# A nanobody against a PemK/MazF family toxin

The target is a PemK/MazF family toxin from a type II toxin-antitoxin system of Clostridium perfringens. The site considered here combines strands, loops and a little helix.

Target sequence: MARKIDTRFKRGDVLLIDLGQEVKGSEQKGKRPCVVISNNRGNGFSPVLTVLSITSQQKAAIPTHVEIEKSLENGLTYDKSLVLAEQVRTISKERVIRKFGTLSEDDMQKVDKAIMKSLFN

The binder is a nanobody that starts as: QVQLAETGGGLVQPGGARTLSCAASESILSFNFMGWYRQAPGKPRELVAEIARSGVTNYGDSLKGRFTISRDNAANTVNLQMNNLAPEDTALYYCNALQVRPGGVVDYWGQGTQVTVSS

Predicted complex (target, then binder):
Amino acid sequence: MARKIDTRFKRGDVLLIDLGQEVKGSEQKGKRPCVVISNNRGNGFSPVLTVLSITSQQKAAIPTHVEIEKSLENGLTYDKSLVLAEQVRTISKERVIRKFGTLSEDDMQKVDKAIMKSLFN
Amino acid sequence: QVQLAETGGGLVQPGGARTLSCAASESILSFNFMGWYRQAPGKPRELVAEIARSGVTNYGDSLKGRFTISRDNAANTVNLQMNNLAPEDTALYYCNALQVRPGGVVDYWGQGTQVTVSS
């Protein structure tokens, strides 16, 4: 019996995700936009996704915060938003509420660089 | 203050078609999602269809193929084309708009428009 590949979620997708209320400190909580950073092989077969939070709140300009502009393709409505590359979460696909859209390749390259700065030496 | 206005409801024969339209008091592109929900007497409100600002659509179970949501940016409306209507589609249909804000998710609702499919 062949397993069907889940094609709903791809790297770079912008999703509305319920991160829950059981968080501490500066961790992001509640329902908010997130971008998928897990690779597409994992996204097709795993019950979980790895995501970064996106916020419209102003934050300090540091290398792990990526500024992105709203577009029709990404589905965001604030002129400028921040992807928080230090706020990595693994979440169940069941936490996904809706799909906003997808980040551009250019924005994902910026996110990739910020992930490297956040998680590697 | 966001206001949503539904039009297009009424009585329809089984197998018939209807288009519902929702106009918003501000640009429809200011919302992350717009869509349609319905509520039949004695039943919970359920998703019919929604469309993201990006154009990504989502439909309630078993409604895709019969119902189509679309966005008309020039008219500033979100429309629901309903085909092959049956008595079980009888319900009050609500326009919904969803906005993600720093403090959380905000929903706006219209007053609803009744669609009645004669038995």
């Amino acid at each position: 019996m062949a397993r069907k590949i889940d094609t709903r979620f791809k790297r770079g997708d912008v999703l509305l995700i319920d991160l829950g209320q059981e968080v501490k400190g500066s961790e992001q909580k509640g329902k908010r936009p997130c971008v998928v950073i897990s690779n597409n092989r994992g996204n097709g077969f795993s019950p979980v996704l790895t995501v970064l939070s996106i916020t419209s709140q102003q934050k300090a300009a540091i290398p792990t915060h990526v500024e992105i502009e709203k577009s029709l393709e990404n589905g965001l409505t604030y002129d400028k938003s921040l992807v928080l590359a230090e706020q990595v979460r693994t979440i169940s696909k069941e936490r996904v509420i809706r799909k906003f859209g997808t980040l551009s390749e250019d924005d994902m390259q910026k996110v990739d660089k910020a992930i490297m700065k956040s998680l590697f030496n | 203050q966001v206001q949503l206005a539904e039009t297009g409801g009424g009585l329809v024969q089984p197998g018939g078609a209807r288009t519902l339209s929702c106009a918003a008091s501000e640009s429809i592109l200011s919302f992350n999602f717009m869509g349609w929900y319905r509520q039949a007497p004695g039943k919970p409100r359920e998703l019919v269809a929604e469309i993201a600002r990006s154009g990504v659509t989502n439909y309630g179970d078993s409604l895709k193929g019969r119902f189509t949501i679309s966005r008309d940016n020039a008219a500033n409306t979100v429309n629901l084309q309903m085909n092959n209507l049956a008595p079980e589609d009888t319900a009050l249909y609500y326009c919904n708009a969803l906005q993600v804000r720093p403090g959380g998710v905000v929903d706006y609702w219209g007053q609803g428009t009744q669609v009645t499919v004669s038995s």

Residues are numbered sequentially along each chain, not by an antibody scheme. Nothing here is measured in a lab: every structure and outcome is a computed prediction. Each step is compared with the working design, the best one so far.

## The binder's CDR2 and CDR1 loops

Q: The first replacement is R53L, in CDR2. The starting design cannot be placed reliably on the target, so R53 has no assignable contacts. Should the variant bind worse?

A: No, it is predicted to bind better, and it becomes the working design. L53 rests against target L72 and G75, a nonpolar patch that probably suits leucine better than a long, charged arginine.

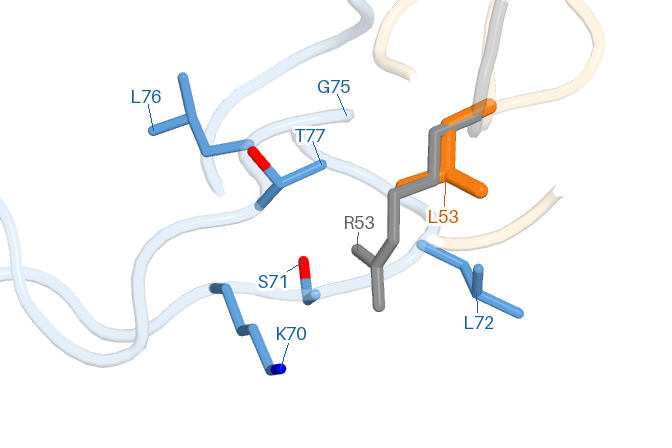
R53L near target L72 and G75, with the old side chain gray, the new one orange and target residues blue. Each close-up shows one of several predicted models, with close polar atoms joined by dashes; a bond that most other predictions lack is treated as absent in the text.

Q: Would L53I, changing that contact with target L72 and G75, likely compromise the binder's hold?

A: Yes, the predicted hold weakens, so leucine stays. I53 meets target G75 and T77 but leaves L72, and binder N32 loses its hydrogen bond to T77. Branching nearer the backbone may fit poorly here.

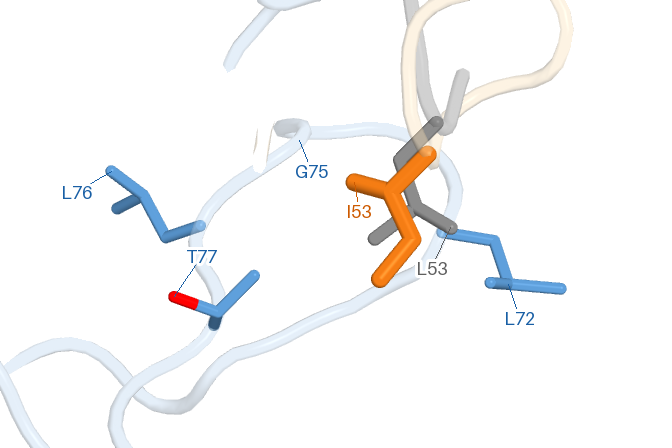
L53I beside target L72, G75 and T77.

Q: How does L53Q, at the same spot against target L72 and G75, change binding?

A: It severely erodes predicted binding, and the complex can no longer be modelled with confidence. A polar amide is presumably a poor substitute for leucine's hydrocarbon tip.

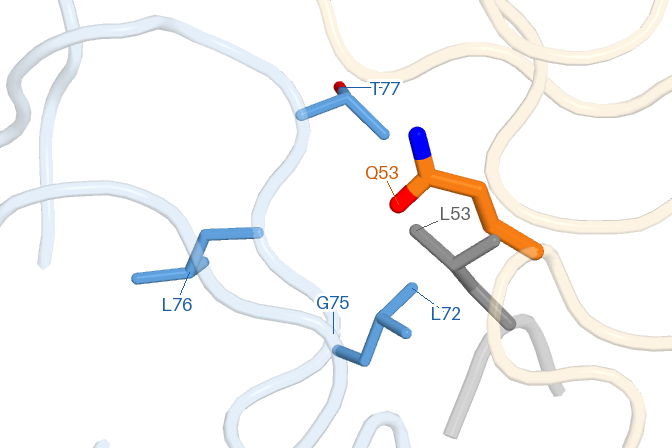
L53Q with target L72 through T77.

Q: In CDR1, N32 hydrogen-bonds to target T77 and the G75 backbone, and lies against T77 and F100. Should N32S bind worse?

A: No, it is expected to bind about the same, and N32 remains. Serine keeps the G75 bond and F100 contact but gives up T77, while binder L98 leaves target L16. A small polar side chain seems sufficient.

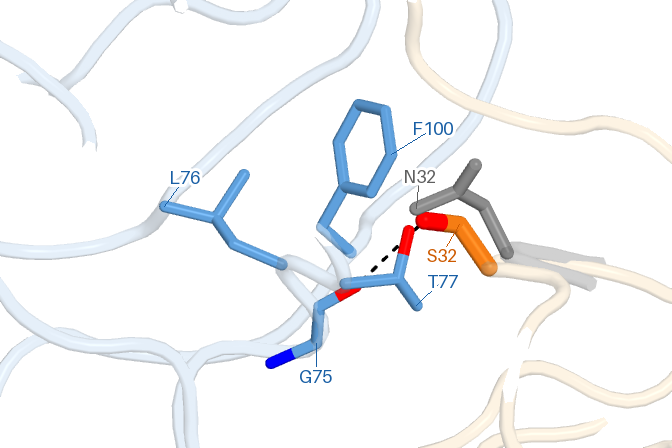
N32S near target G75, T77 and F100.

Q: Would N32Y, replacing the same links to target G75, T77 and F100, loosen the hold?

A: Yes, the prediction is far worse, with no dependable placement of the binder. The ring is probably too large for this space.

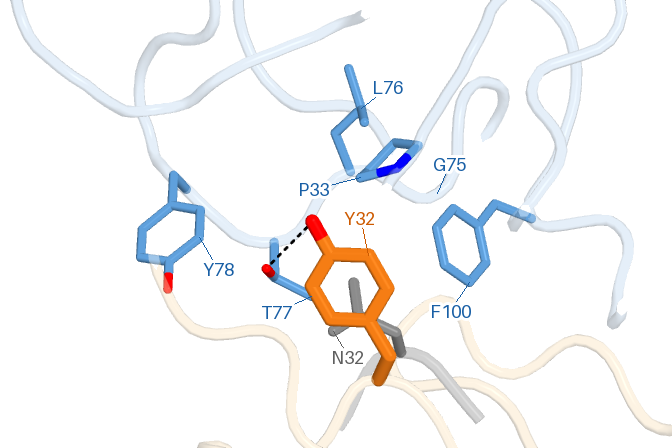
N32Y among target G75, T77, Y78 and F100.

Q: Back in CDR2, S54 hydrogen-bonds to the backbone of target F100. What does S54H do?

A: It reduces predicted binding, so serine stays. H54 keeps the bond and adds contact with target F100 and G101, but binder N32 loses its bond to T77. The larger ring may nudge the neighbouring loops.

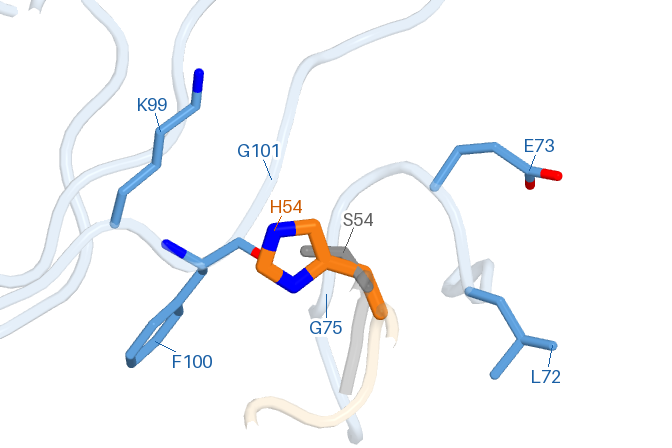
S54H beside target F100 and G101.

## The binder's CDR2 and CDR1 along target K99, F100 and T77

Q: Binder V56 leans on target K99. Should V56I bind worse than the working design?

A: No, it is predicted to bind far better, and it joins L53 in the working design. I56 meets the same lysine. Its extra carbon may cover the hydrocarbon stem of K99 more fully, though the contacts alone do not explain so large a gain.

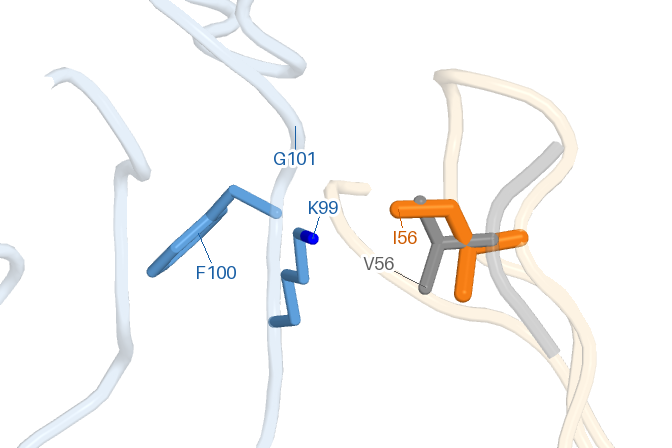
V56I next to target K99.

Q: With I56 present and L53 against target L72 and G75, would L53I compromise the hold?

A: Yes, the predicted loss is large, and leucine is retained. This time I53 touches both L72 and G75, so the contacts offer no explanation. Both isoleucine results suggest that shape matters as well as hydrophobicity.

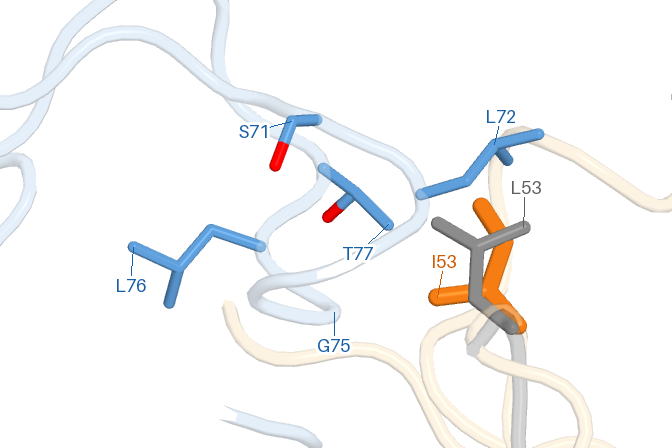
L53I near target S71, L72 and G75.

Q: Binder S30 only grazes target T77, and S54 bonds to the target F100 backbone. How do S30N and S54G together change binding?

A: They sharply erode predicted binding, and neither is kept. N30 still just brushes T77. G54 trades the F100 bond for a backbone-to-backbone hydrogen bond with target L72, and binder N32 loses its T77 bond. This step cannot separate the two replacements.

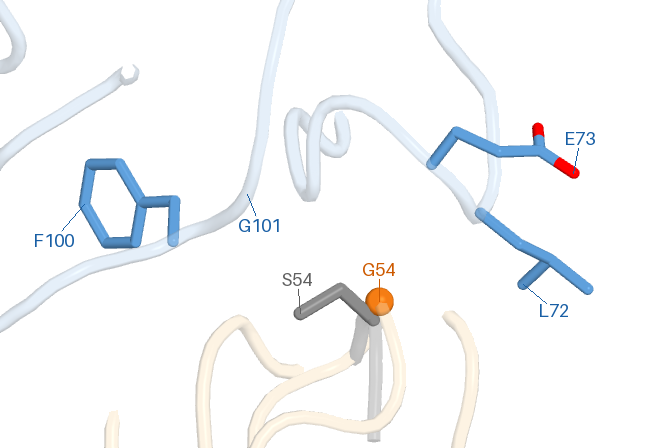
S54G, one of the paired replacements, with target L72, E73 and F100.

Q: Should S54R, replacing the serine bonded to target F100, bind worse?

A: Yes, far worse in the prediction, which yields no trustworthy arrangement of the complex. Like histidine, arginine may need more room than this position offers.

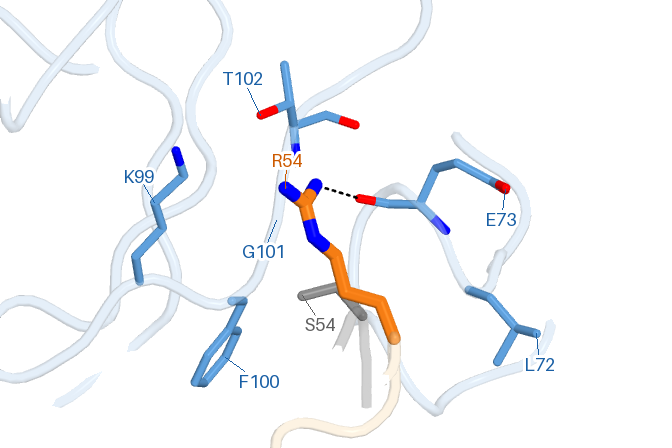
S54R among target L72, E73, K99 and F100.

Q: Would N32L, replacing the asparagine that meets target G75, T77 and F100, likely weaken the hold?

A: Yes, the expected hold is much weaker, and the binder's position becomes uncertain. Leucine is near asparagine in size, but its side chain cannot hydrogen-bond. With the serine and tyrosine results, this suggests a need to be both small and polar.

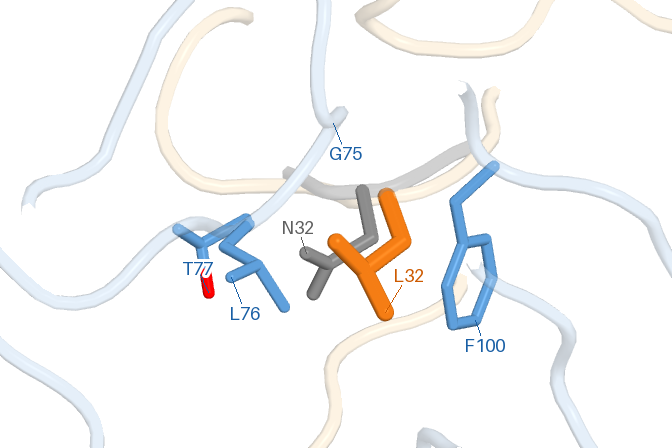
N32L beside target G75, T77 and F100.

Q: What does S30D do, where the binder's serine scarcely reaches target T77?

A: It leaves predicted binding about as is, and is not adopted. D30 makes equally faint contact with T77, so the charge probably sits harmlessly at the rim.

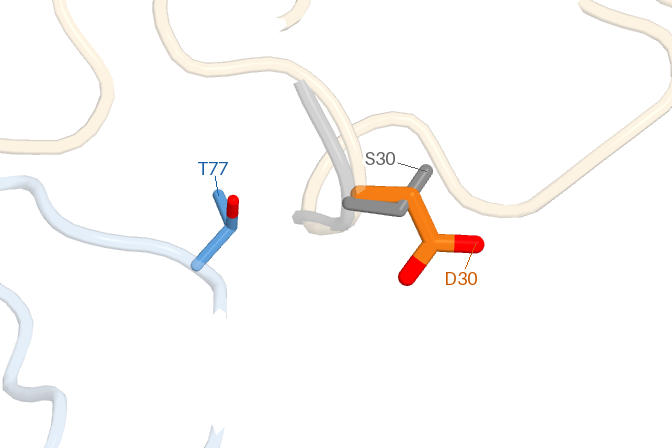
S30D near target T77.

Q: Binder I56 lies along target K99. Should I56E bind worse?

A: Yes, it is predicted to bind far worse, so isoleucine stays. E56 hardly reaches K99, and binder N32 loses its T77 bond. Despite the opposite charges, this lysine appears more useful as a nonpolar surface than as a salt-bridge partner.

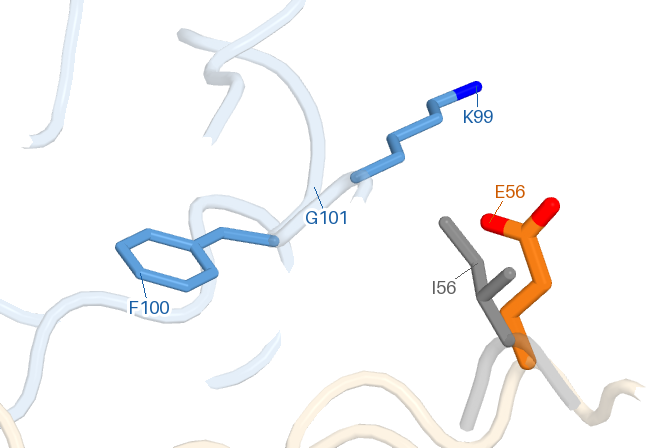
I56E beside target K99.

Q: Would S54G alone, replacing the serine bonded to the target F100 backbone, compromise the hold?

A: Yes, the predicted hold suffers greatly, so S54G needs no help from S30N to do harm. G54 loses the F100 bond and only skims target L72, and the bond from binder N32 to T77 goes too. Glycine may leave the loop less anchored and more flexible.

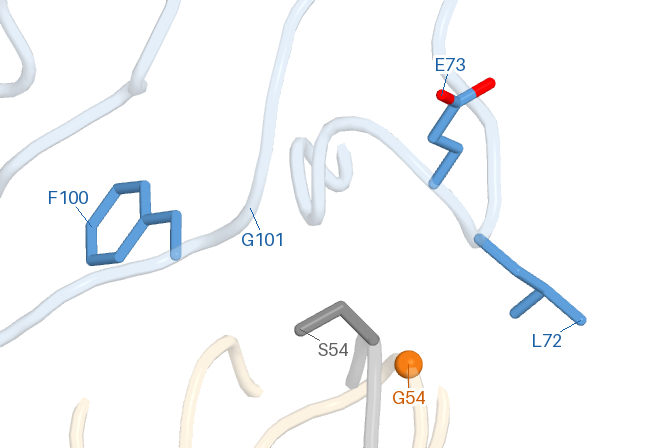
S54G near target L72 and F100.

Q: In CDR1, S30 grazes target T77, while F33 sits against target R98, K99 and F100. How do S30Y and F33I together change binding?

A: They greatly boost predicted binding, and both enter the working design. Y30 lightly brushes target K70 and T77, and I33 keeps R98 and F100 but leaves K99. Binder A52 now meets target F100, while S54 gains contact with target E73 and a backbone-to-backbone hydrogen bond with L72.

CDR2 may be settling closer, but neither replacement can be credited alone. Binder N32 loses its T77 bond here too, so that bond is apparently dispensable.

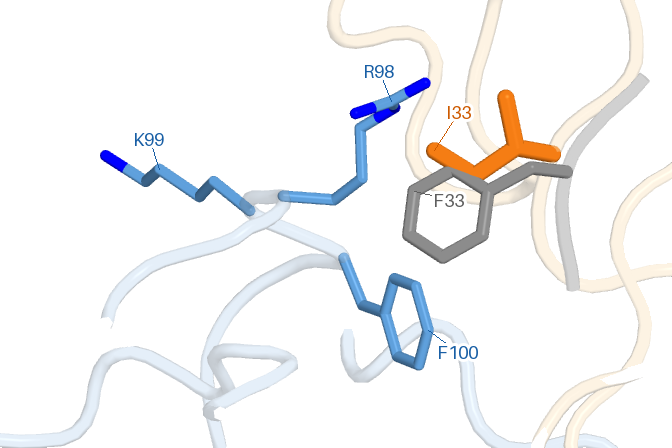
F33I, one of the paired replacements, with target R98, K99 and F100.

## The binder's CDR3 loop

Q: Binder V105 rests on target L16 and K31. Should V105W bind worse?

A: Yes, it is expected to bind worse, and valine stays. W105 keeps those partners and reaches target I97, but binder P102 loses target Y78. The bulky ring may shift the loop.

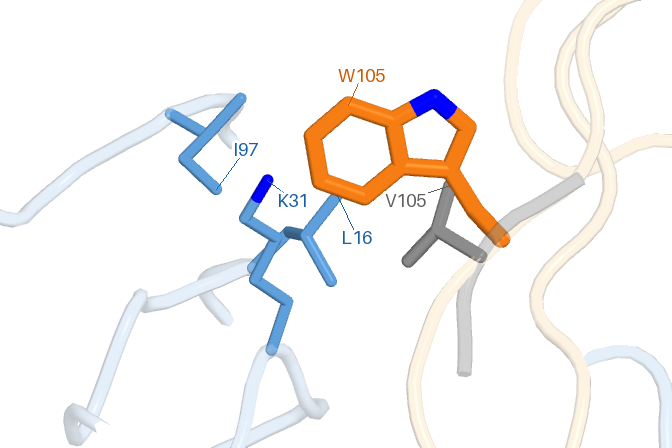
V105W with target L16, K31 and I97.

Q: Would P102F, replacing the proline against target Y78, likely compromise the hold?

A: Unlikely; the predicted hold stays about the same, and proline remains. F102 contacts target Q57 instead of Y78, perhaps an even exchange.

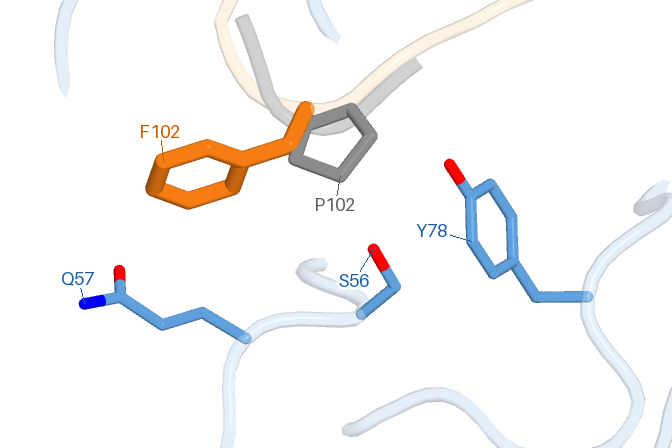
P102F near target Q57 and Y78.

## The interface as a whole

The best design carries S30Y, F33I, R53L and V56I. It is predicted to bind far better than the start, with a confidently modelled interface.

Final sequence: QVQLAETGGGLVQPGGARTLSCAASESILYFNIMGWYRQAPGKPRELVAEIALSGITNYGDSLKGRFTISRDNAANTVNLQMNNLAPEDTALYYCNALQVRPGGVVDYWGQGTQVTVSS

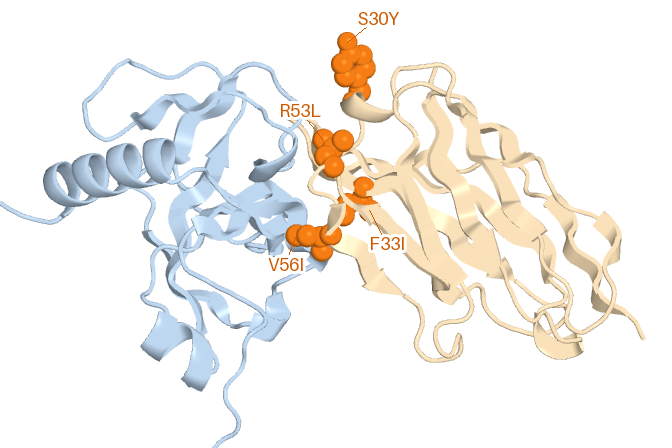
The final complex, with the target pale blue, the binder pale orange and side chains that differ from the start as orange spheres.

The predictions favor a binder that surrounds target F100, here with N32, I33, A52, L98 and V100. Target R98 forms a salt bridge with binder E50 and a hydrogen bond with binder Y37, though neither binder position is varied here.

In CDR2, they favor leucine at 53 against target L72 and G75, serine at 54 bonding to the L72 and F100 backbones, and isoleucine at 56 along K99. In CDR1, they favor a small polar residue at 32 bonding to the target G75 backbone, and Y30 with I33 as a pair. In CDR3, valine suits 105 against target L16 and K31, while 102 accepts proline or phenylalanine.

They argue against arginine, glutamine or isoleucine at binder position 53, glycine or large side chains at 54, glutamate at 56, leucine or tyrosine at 32, and tryptophan at 105. Throughout, a well-fitted side chain appears to serve this target better than one that merely touches more of it.